# Substitutions in an antibody Fv against ribosomal protein uL24

A lone tyrosine was the only aromatic residue at the site, set among lysines, a few aliphatic side chains and loops carrying acidic groups. The target was large ribosomal subunit protein uL24 from a Legionellales bacterium.

Target sequence: MAMNKIQKSDTVVVLAGKEKGKTGVVQKLDGDYAVVEGLNMLTHYVKRDQQRGTEGALKKMEAPIHLSNLAYYDTKEKKPVKIGFKVLSDGAKIRYNKRTKKEVGK

Starting Fv: VH: EVQLVESGGGLVQPGGSLRLSCAASGFTVSKYTTTWVRQAPGKGLEWVSVIGSDGSTYYADSVKGRFTISRHNSKNTLFLQMNSLRAEDTAVYYCARGRYGPIPAVWGQGTTVTVSS VL: DIQMTQSPSSLSASVGDRVTITCRASQSIYDNLNWYQQKPGKAPKLLIFAIFVFHTGAPSRFSGSGSGTDFTLTISSLQPEDFATYYCQQGDIGNRLTFGQGTKLEIK

Predicted starting complex, target first:
Amino acid sequence: MAMNKIQKSDTVVVLAGKEKGKTGVVQKLDGDYAVVEGLNMLTHYVKRDQQRGTEGALKKMEAPIHLSNLAYYDTKEKKPVKIGFKVLSDGAKIRYNKRTKKEVGK
Amino acid sequence: EVQLVESGGGLVQPGGSLRLSCAASGFTVSKYTTTWVRQAPGKGLEWVSVIGSDGSTYYADSVKGRFTISRHNSKNTLFLQMNSLRAEDTAVYYCARGRYGPIPAVWGQGTTVTVSS
Amino acid sequence: DIQMTQSPSSLSASVGDRVTITCRASQSIYDNLNWYQQKPGKAPKLLIFAIFVFHTGAPSRFSGSGSGTDFTLTISSLQPEDFATYYCQQGDIGNRLTFGQGTKLEIK
């Protein structure tokens, strides 16, 4: 199974667009996209639900951000991280910071 | 804090038996590969045995058939049963937790086994 | 079995020196090369795994390099606390581990 550079619960930084330079925690991944807490907020209409008695409403929700626009962010160094991979003898895969050689995500 | 504490070492005659214990804290022993490594006086490190998280076991040729690695998951403890002991088994015995597979990353303090007449 | 041969078996060096220790595997072990430090009367400590990846708490003056069968541990500027014995170790396919014979690093 291929290992993604960015995973759920990572802190990431936005590399491009209106959110460039902002950081947040990845909430979920879907294909080539990630939902990042507090970032890329868009307003959309929440459909009326007659069975539950709720009215339609406009709500702000995090829209997905394409993974090519995100980098792993090192909160101690306050810098984006280039990720390398290692495959260990039992088949386990680890991610490491290519510059510092330290494991990330642990 | 992740810790391992070995016990059960001592003086034993050739041909005797001894069971070493390794009490683990701060992690669940059955979820990790764990291993025994020994070091004879003034010598280097020698791998003895490993038990994988799946329960599979492997042994160095020098101890195969005489030593048995096991774990007791409710006690969170790793064991090494040593039978038919020989003088060359004299060593400090360390237990260690692997990081991924057989990379001994967290080590106990060691327990000393002396096999002599 | 895979044999691990370290060079040198011992060396003397001064604080501030650059020190290089080598490790040769009898066959390719790919990236499965780890380095340990051991002080007298103490358990070994993992410094570096997978050739060059730092274990938690390893000082940045240590570095690992190499590939296949030939590997190197370098200390860029030796500190008083670095006088110890160093071991390379492989945990290769087949779940068997092998340590090098050790390199004792002494104060000059």
């Amino acid at each position: 199974m291929a290992m993604n550079k960015i995973q759920k619960s990572d802190t990431v930084v936005v590399l491009a667009g209106k959110e460039k330079g902002k950081t947040g925690v990845v909430q979920k991944l879907d294909g080539d996209y990630a939902v990042v807490e507090g970032l890329n907020m868009l307003t959309h209409y929440v459909k009326r639900d007659q069975q539950r008695g709720t009215e339609g409403a406009l709500k702000k929700m995090e829209a997905p951000i394409h993974l090519s626009n995100l980098a792993y962010y090192d909160t101690k160094e306050k810098k984006p991280v280039k990720i390398g991979f290692k495959v260990l003898s039992d088949g386990a895969k680890i991610r490491y910071n290519k510059r510092t050689k330290k494991e990330v995500g642990k | 804090e992740v810790q391992l504490v070995e016990s059960g070492g001592g003086l034993v005659q050739p041909g005797g038996s001894l069971r070493l214990s390794c009490a683990a804290s701060g992690f669940t022993v059955s979820k990790y590969t764990t291993t025994w490594v020994r070091q004879a006086p003034g010598k280097g490190l020698e791998w003895v045995s490993v038990i994988g998280s799946d329960g599979s076991t492997y042994y160095a040729d020098s101890v195969k058939g005489r030593f048995t690695i096991s774990r007791h998951n409710s006690k969170n403890t790793l064991f090494l049963q040593m039978n038919s002991l020989r003088a060359e088994d004299t060593a400090v015995y360390y237990c260690a937790r692997g990081r991924y597979g057989p990379i001994p990353a967290v080590w106990g303090q060691g327990t000393t086994v002396t096999v002599s007449s | 079995d895979i044999q691990m041969t370290q060079s040198p078996s011992s060396l003397s060096a001064s604080v501030g020196d650059r020190v290089t220790i080598t490790c040769r595997a009898s066959q390719s072990i790919y990236d499965n090369l780890n380095w340990y430090q051991q002080k007298p009367g103490k358990a070994p400590k993992l410094l570096i795994f997978a050739i060059f990846v730092f274990h938690t708490g390893a000082p940045s003056r240590f570095s690992g390099s190499g590939s296949g069968t030939d590997f190197t541990l370098t200390i860029s500027s030796l500190q008083p606390e670095d006088f110890a014995t160093y071991y390379c170790q492989q945990g290769d396919i087949g779940n068997r581990l092998t340590f090098g014979q050790g390199t004792k690093l002494e104060i000059k």

Nothing was measured: all structures and binding outcomes were computational predictions. Binder residues carry H: for the heavy chain or L: for the light chain, target residues have no prefix, and numbering is sequential along each chain.

In the starting model, L:Phe49, L:Ala50, L:Phe52 and L:Val53 together covered the strand residues Lys86, Ile94 and Tyr96, while H:Tyr100 lay against Leu88, Ala92 and Ile94. Salt bridges joined L:Asp31 to Lys86 and H:Arg99 to Glu103.

## Step 1: H:p.Thr33Ala, H:p.Tyr100His, L:p.Ile51Ala, L:p.Phe54Ile

When these four substitutions were applied, predicted binding went up. In CDR-L2, L:Ile54 kept the phenylalanine's packing against Lys101 and Lys102 and its main-chain hydrogen bond with Lys101, and added another with the Glu103 backbone. A β-branched residue may have suited this strand-like pairing.

The smaller H:His100 in CDR-H3 retained Leu88 and Ala92 but lost Ile94. L:Ala51 gave up a faint touch on Lys86, and position H:33 had no stable contact either way. Nearby, L:Phe49 gained Leu88 and Glu103, and L:Val53 gained Glu103. No single change could be credited, and all four were carried forward.

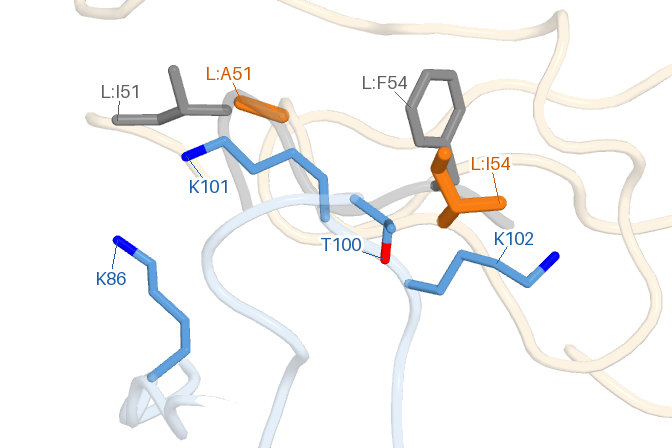
L:p.Phe54Ile and L:p.Ile51Ala, with old side chains in gray, new ones in orange and target residues Lys86, Thr100, Lys101 and Lys102 in blue. These views use one predicted model apiece and draw its polar contacts as dashes; a bond that most other predictions lack is treated as absent in the text.

## Step 2: H:p.Pro102Asn, L:p.Asp31Glu

With this pair, the modelled association seemed to improve. L:Glu31 in CDR-L1 preserved the salt bridge to Lys86, perhaps reaching it more comfortably with its extra methylene. H:Pro102 had grazed Asp90, whereas H:Asn102 made no lasting contact. Elsewhere, L:Asp92 began to pack against and hydrogen-bond to Ser89, which may have contributed. Both substitutions entered the running best.

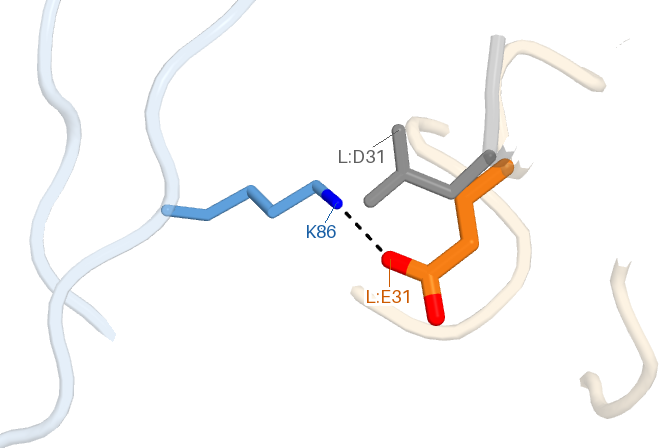
L:p.Asp31Glu beside target Lys86.

## Step 3: H:p.Arg99Glu, L:p.Ile54Gln, L:p.Thr56Tyr, L:p.Asp92Leu

As a result of these substitutions, predicted affinity decreased sharply, and they were dropped. The complex could not be modelled reliably, so the new contacts were unknown. H:Arg99, L:Ile54 and L:Thr56 had all made polar contacts with Glu103, and glutamate at H:99 plausibly turned attraction into repulsion. Leucine at L:92 also lacked a side-chain group able to hydrogen-bond to Ser89.

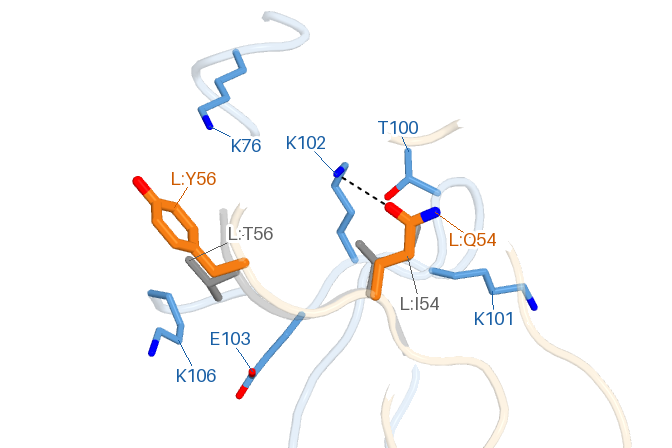
L:p.Ile54Gln and L:p.Thr56Tyr with target Lys101, Lys102, Glu103 and Lys106.

## Step 4: H:p.Arg99Gln, L:p.Phe49Trp

This mutant was classified as strongly affinity-reducing in the prediction. No dependable binding geometry emerged, and the running best stood. Glutamine removed the charge that had paired with Glu103. Tryptophan enlarged a framework ring already lying against Leu88, Ile94 and Glu103, and may have crowded them, although this step alone could not separate the two effects.

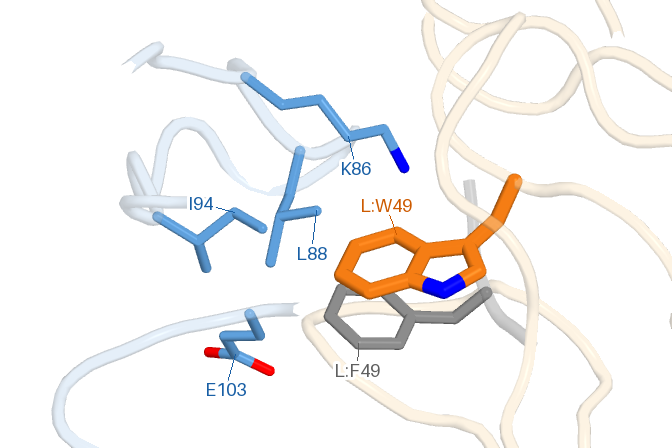
L:p.Phe49Trp among target Lys86, Leu88, Ile94 and Glu103.

## Step 5: H:p.Ile103Thr, L:p.Glu31Pro, L:p.Phe52Leu, L:p.Ile54Val

This set probably impaired binding severely, according to the model, and was discarded. The binder's placement became uncertain. Proline could not replace the L:Glu31 salt bridge to Lys86, and leucine lacked the flat ring that L:Phe52 had laid against Lys86, Tyr96 and Lys101. Valine shortened the side chain beside Lys101 and Lys102, while H:Ile103 had only brushed Leu88. Several losses may have added up.

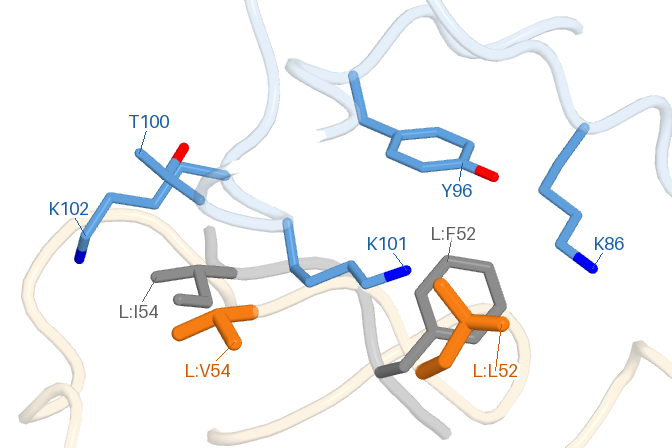
L:p.Ile54Val and L:p.Phe52Leu with target Lys86, Tyr96, Lys101 and Lys102.

## Step 6: L:p.Asn32Gly, L:p.Val53His

When this pair was applied, computed binding went down steeply, and neither change was kept. There was no trustworthy complex to inspect. L:Asn32 had scarcely reached Ser89, but L:Val53 had sat against Ile94 and Glu103, where a larger, polar imidazole may have fitted poorly. Glycine could also have loosened CDR-L1.

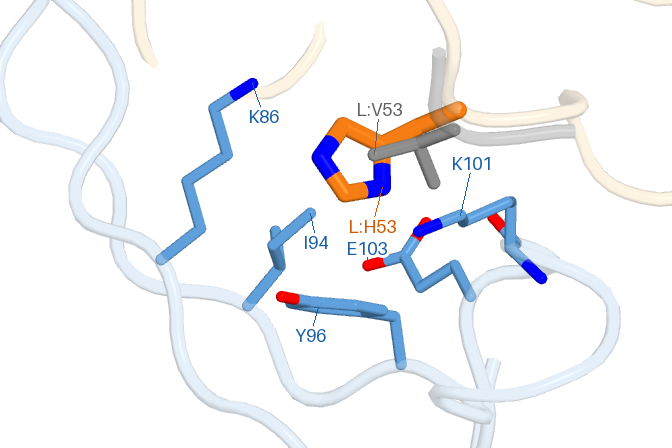
L:p.Val53His near target Lys86, Ile94, Tyr96 and Glu103.

## Step 7: L:p.Phe49Val, L:p.Ala50Asp

With these substitutions, the predicted association seemed to deteriorate greatly. L:Val49 still reached Leu88 but lost Ile94 and Glu103. L:Ala50 had rested on Lys86, whereas L:Asp50 lay against Leu88 and Ser89 and hydrogen-bonded to the serine, which L:Asp92 released. H:His100 and H:Ile103 picked up Asp90, and L:Val53 picked up Lys86. The new contacts apparently did not repay the lost aromatic cover or the cost of placing a carboxylate beside a leucine. The pair was dropped.

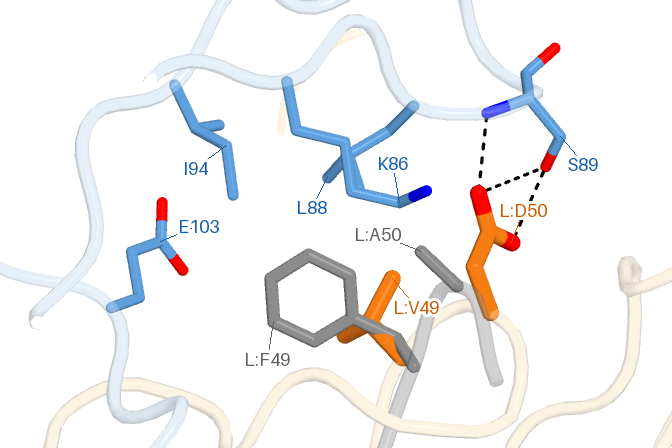
L:p.Ala50Asp and L:p.Phe49Val with target Lys86, Leu88, Ser89, Ile94 and Glu103.

## Step 8: H:p.Gly101Lys, L:p.Phe52Tyr

As a result of this pair, computed affinity decreased, and the running best was retained. H:Lys101 lost the glycine's backbone hydrogen bond to Asp90 and formed no salt bridge in return, despite its complementary charge. L:Tyr52 kept Tyr96 but lost Lys86 and Lys101, possibly because its hydroxyl shifted the ring. Either loss could have mattered.

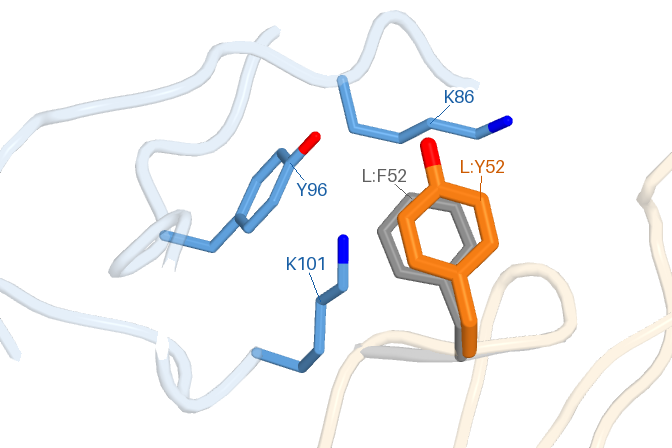
L:p.Phe52Tyr beside target Lys86, Tyr96 and Lys101.

## Step 9: H:p.Gly101Thr, L:p.Val53Ile, L:p.Ile54Leu, L:p.Leu97Ile

These substitutions probably made little difference to binding, as modelled. H:Thr101 kept the backbone bond to Asp90 and added packing and hydrogen bonding there, while L:Ile53 extended its reach to Lys86. However, L:Leu54 lost the Glu103 backbone bond and the packing against Lys101. L:Phe49 also released Glu103, and L:Ala58 lost its backbone bond to Lys102. Position L:97 stayed out of contact. Gains and losses may have cancelled, and the set was not adopted.

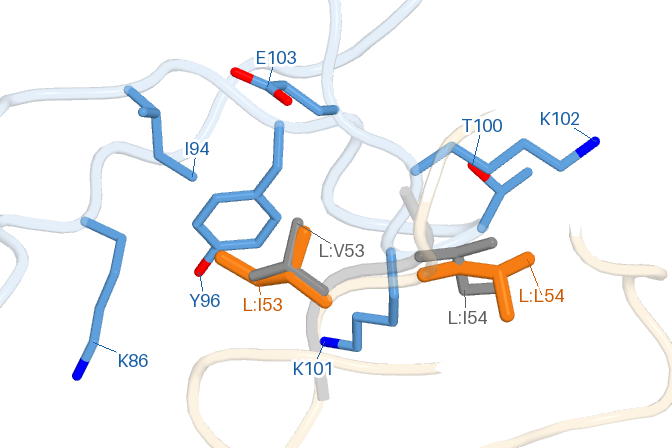
L:p.Val53Ile and L:p.Ile54Leu with target Lys86, Ile94, Lys101, Lys102 and Glu103.

## Step 10: L:p.Val53Trp, L:p.Thr56His

This mutant was predicted to be strongly affinity-reducing and was set aside. The model found no convincing docked arrangement. Isoleucine had been tolerated at L:53 in step 9, but an indole was plausibly too bulky for the space against Ile94 and Glu103. Histidine may also have disrupted the hydrogen bond from L:Thr56 to Glu103.

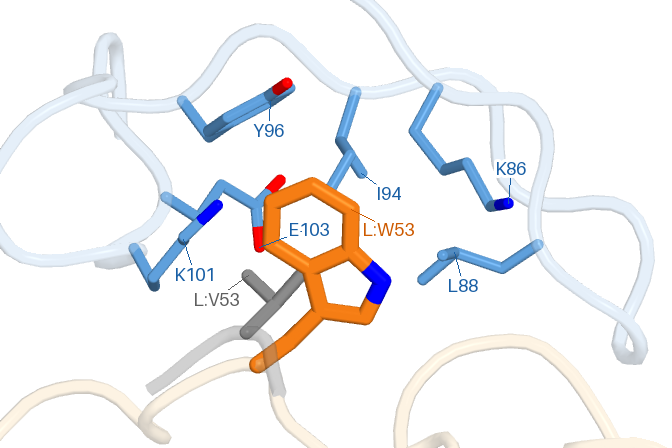
L:p.Val53Trp among target Lys86, Leu88, Ile94, Tyr96 and Glu103.

## Step 11: H:p.Ile103Val, L:p.Asp92Ser

When these two substitutions were applied, predicted binding stayed about flat. H:Val103 lost a marginal touch on Leu88, and L:Ser92 only skimmed Ser89, where aspartate had packed and hydrogen-bonded. L:Glu31 gained packing against Lys86, while L:Ala58 lost its Lys102 bond. The hydrogen bond from L:92 to Ser89 therefore looked dispensable. The running best was unchanged.

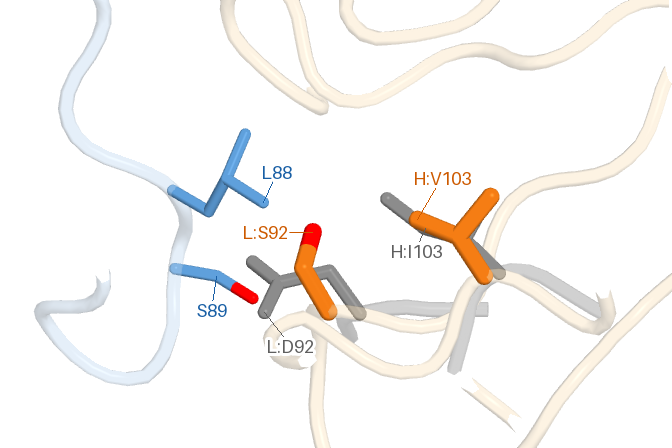
L:p.Asp92Ser and H:p.Ile103Val near target Leu88 and Ser89.

## Step 12: L:p.Ile54Leu, L:p.Asp92Glu

With this pair, the computed association seemed to deteriorate. L:Leu54 kept the backbone pairing with Lys101 and Glu103 but no longer packed against Lys101, and L:Glu92 lost Ser89 altogether. The L:Ala58 bond to Lys102 also disappeared. Leucine had now given up Lys101 packing in both its appearances, suggesting that isoleucine fitted better, although its effect was never isolated. Neither change was kept.

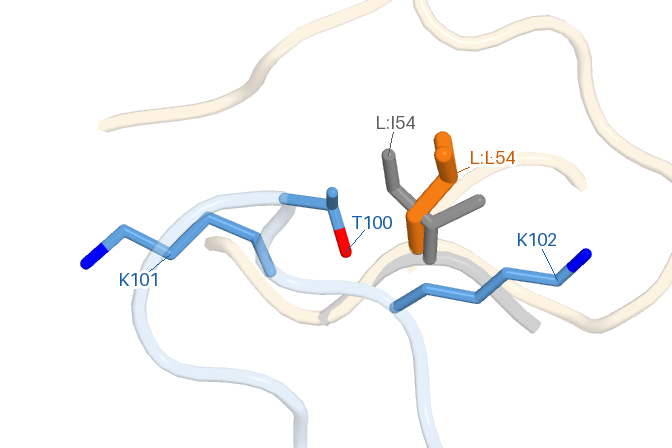
L:p.Ile54Leu beside target Thr100, Lys101 and Lys102.

## Step 13: H:p.His100Phe, L:p.Ile54Trp

As a result of these substitutions, expected affinity decreased greatly, and both were rejected. The binding mode was left unresolved. Tryptophan may have been too large to sit against Lys101 and Lys102 while preserving the backbone pairing. Phenylalanine removed the polarity of the ring lying on Leu88 and Ala92, where both histidine and tyrosine had been accommodated.

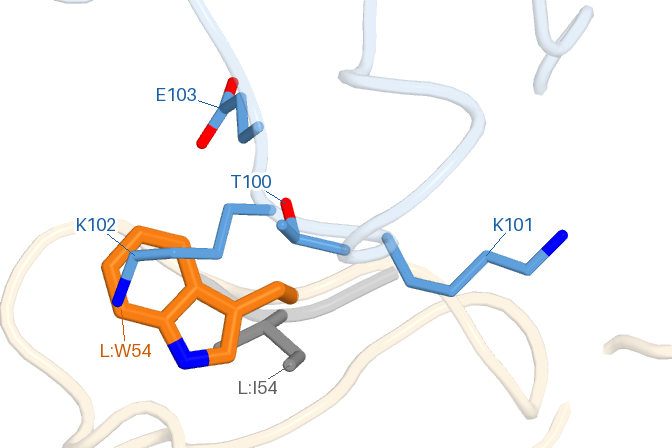
L:p.Ile54Trp, overlaid on the earlier design's pose, with target Thr100, Lys101, Lys102 and Glu103.

## Step 14: H:p.Arg99Gln, H:p.Gly101Pro

This mutant was classified as roughly affinity-neutral in the prediction and was not carried forward. H:Gln99 replaced the Glu103 salt bridge with a hydrogen bond, and H:Pro101 exchanged the backbone bond to Asp90 for packing. H:His100 lost Ala92, and L:Asp92 lost Ser89. A positive charge at H:99 thus appeared optional, which pointed toward L:p.Phe49Trp as the likelier problem in step 4.

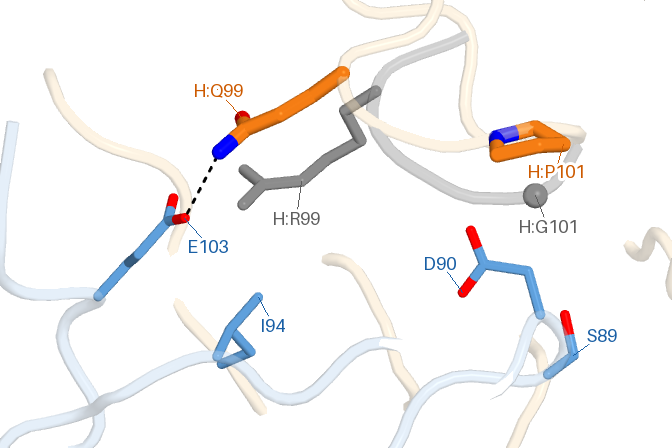
H:p.Arg99Gln and H:p.Gly101Pro with target Ser89, Asp90, Ile94 and Glu103.

## Step 15: L:p.Phe49Gly, L:p.Phe52Pro

This pair probably impaired binding heavily, by the computed estimate, and was discarded. No credible complex was obtained. The substitutions removed one ring from Leu88, Ile94 and Glu103 and another from Lys86, Tyr96 and Lys101, presumably stripping away much of the nonpolar interface. Glycine and proline could also have distorted the backbone around CDR-L2.

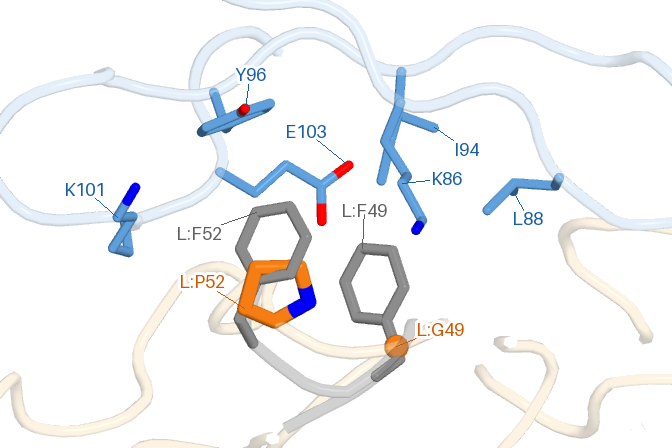
L:p.Phe52Pro and L:p.Phe49Gly with target Lys86, Leu88, Ile94 and Tyr96.

## Step 16: H:p.Gly101Thr, L:p.Gly91Ser

When this pair was applied, modelled binding stayed essentially flat. H:Thr101 rested against Asp90 in place of the glycine's backbone hydrogen bond, and position L:91 in CDR-L3 had no persistent contact before or after. As with proline in step 14, packing against Asp90 seemed an acceptable trade. The running best stood.

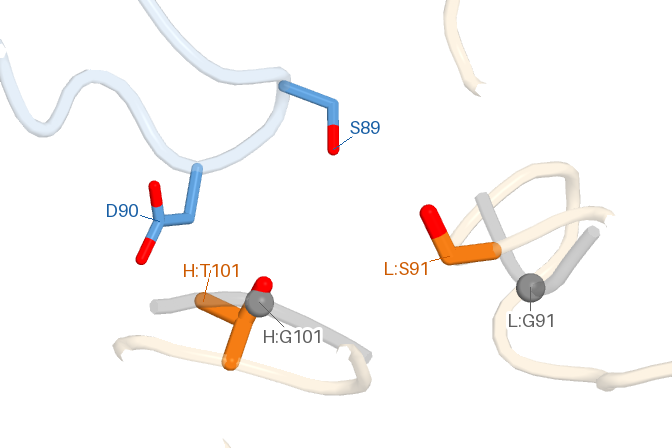
H:p.Gly101Thr and L:p.Gly91Ser near target Ser89 and Asp90.

## Step 17: H:p.Arg99Asn, H:p.Gly101Glu, L:p.Glu31Leu, L:p.Thr56Glu

With these four substitutions, the predicted association seemed to deteriorate drastically, and none was retained. The Fv could not be placed with any certainty. The side chains that had formed salt bridges with Glu103 and Lys86 were gone, and new glutamates occupied positions that had hydrogen-bonded to Asp90 and Glu103. Lost attraction together with repulsion between acids was a plausible explanation.

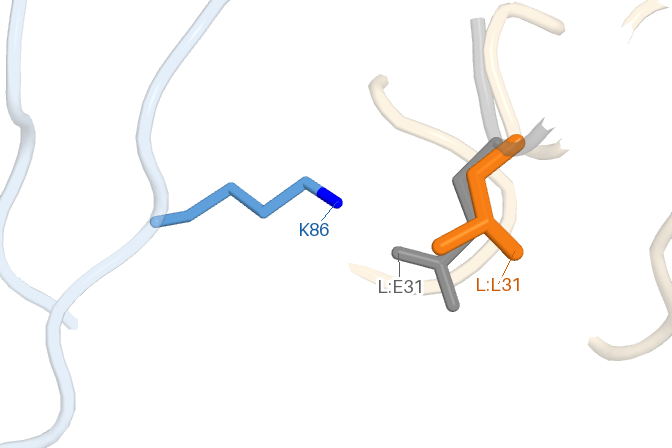
L:p.Glu31Leu, overlaid on the earlier design's pose, beside target Lys86.

## Step 18: H:p.Tyr58Lys, H:p.Ala105Asp

As a result of this pair, predicted affinity increased, and both entered the running best. Neither original residue had held a stable contact, and H:Lys58 in CDR-H2 made none either. H:Asp105 just reached Lys106 and may have offset the like charge of H:Arg97, which now lay near that lysine.

H:His100 left Ala92 to pack against and hydrogen-bond to Asp90, while the bonds from H:Gly101 to Asp90 and from L:Asp92 to Ser89 disappeared. These mixed changes did not clearly explain the gain.

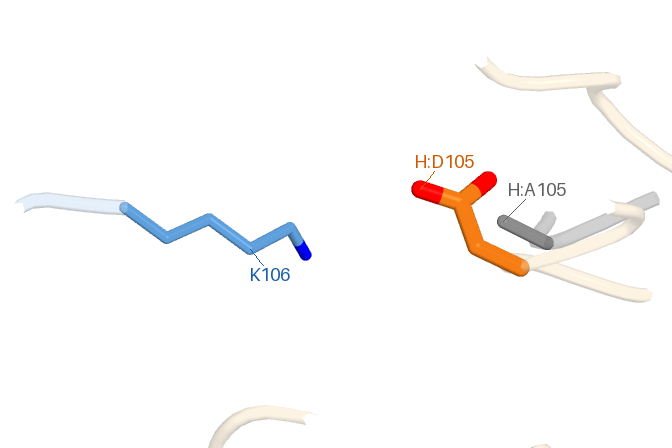
H:p.Ala105Asp beside target Lys106.

## The resulting design

The best design overall came from step 18 and combined the substitutions of steps 1, 2 and 18. It was predicted to bind far better than the start, with moderate confidence in its modelled interface.

Final Fv: VH: EVQLVESGGGLVQPGGSLRLSCAASGFTVSKYATTWVRQAPGKGLEWVSVIGSDGSTKYADSVKGRFTISRHNSKNTLFLQMNSLRAEDTAVYYCARGRHGNIPDVWGQGTTVTVSS VL: DIQMTQSPSSLSASVGDRVTITCRASQSIYENLNWYQQKPGKAPKLLIFAAFVIHTGAPSRFSGSGSGTDFTLTISSLQPEDFATYYCQQGDIGNRLTFGQGTKLEIK

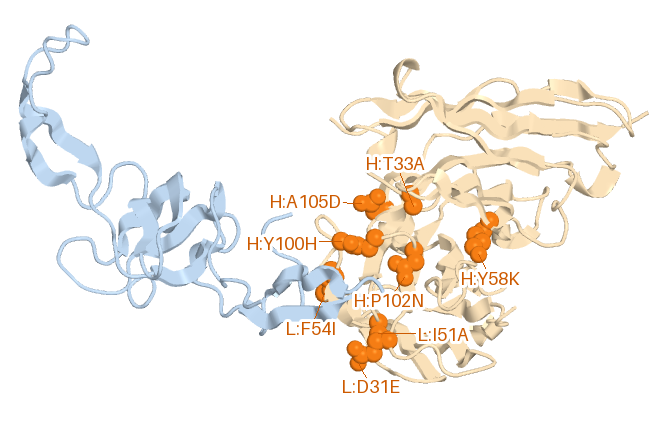
The whole final complex, with the target in pale blue, the binder in pale orange and side chains that differ from the start as orange spheres.

## What the predictions favored

The light chain appeared to carry the core of the interface, although every substitution was made alongside others, so preferences at single positions remained inferences. The predictions favored phenylalanine at L:49 over Leu88 and Ile94, phenylalanine at L:52 against Tyr96 and its neighboring lysines, a small residue at L:50, and valine or isoleucine at L:53. Isoleucine at L:54 combined lysine packing with backbone pairing to Lys101 and Glu103.

Around this core, they favored glutamate at L:31 for Lys86, arginine or glutamine at H:99 for Glu103, histidine at H:100 beside Leu88 and Asp90, and possibly an acid at H:105 near Lys106. Position H:101 accepted glycine, threonine or proline.

The changes to avoid, by these predictions, were removing the rings at L:49 and L:52, placing tryptophan at L:49, L:53 or L:54, introducing polar groups at L:50 or L:53, giving up the Lys86 salt bridge, and setting acids opposite Asp90 or Glu103.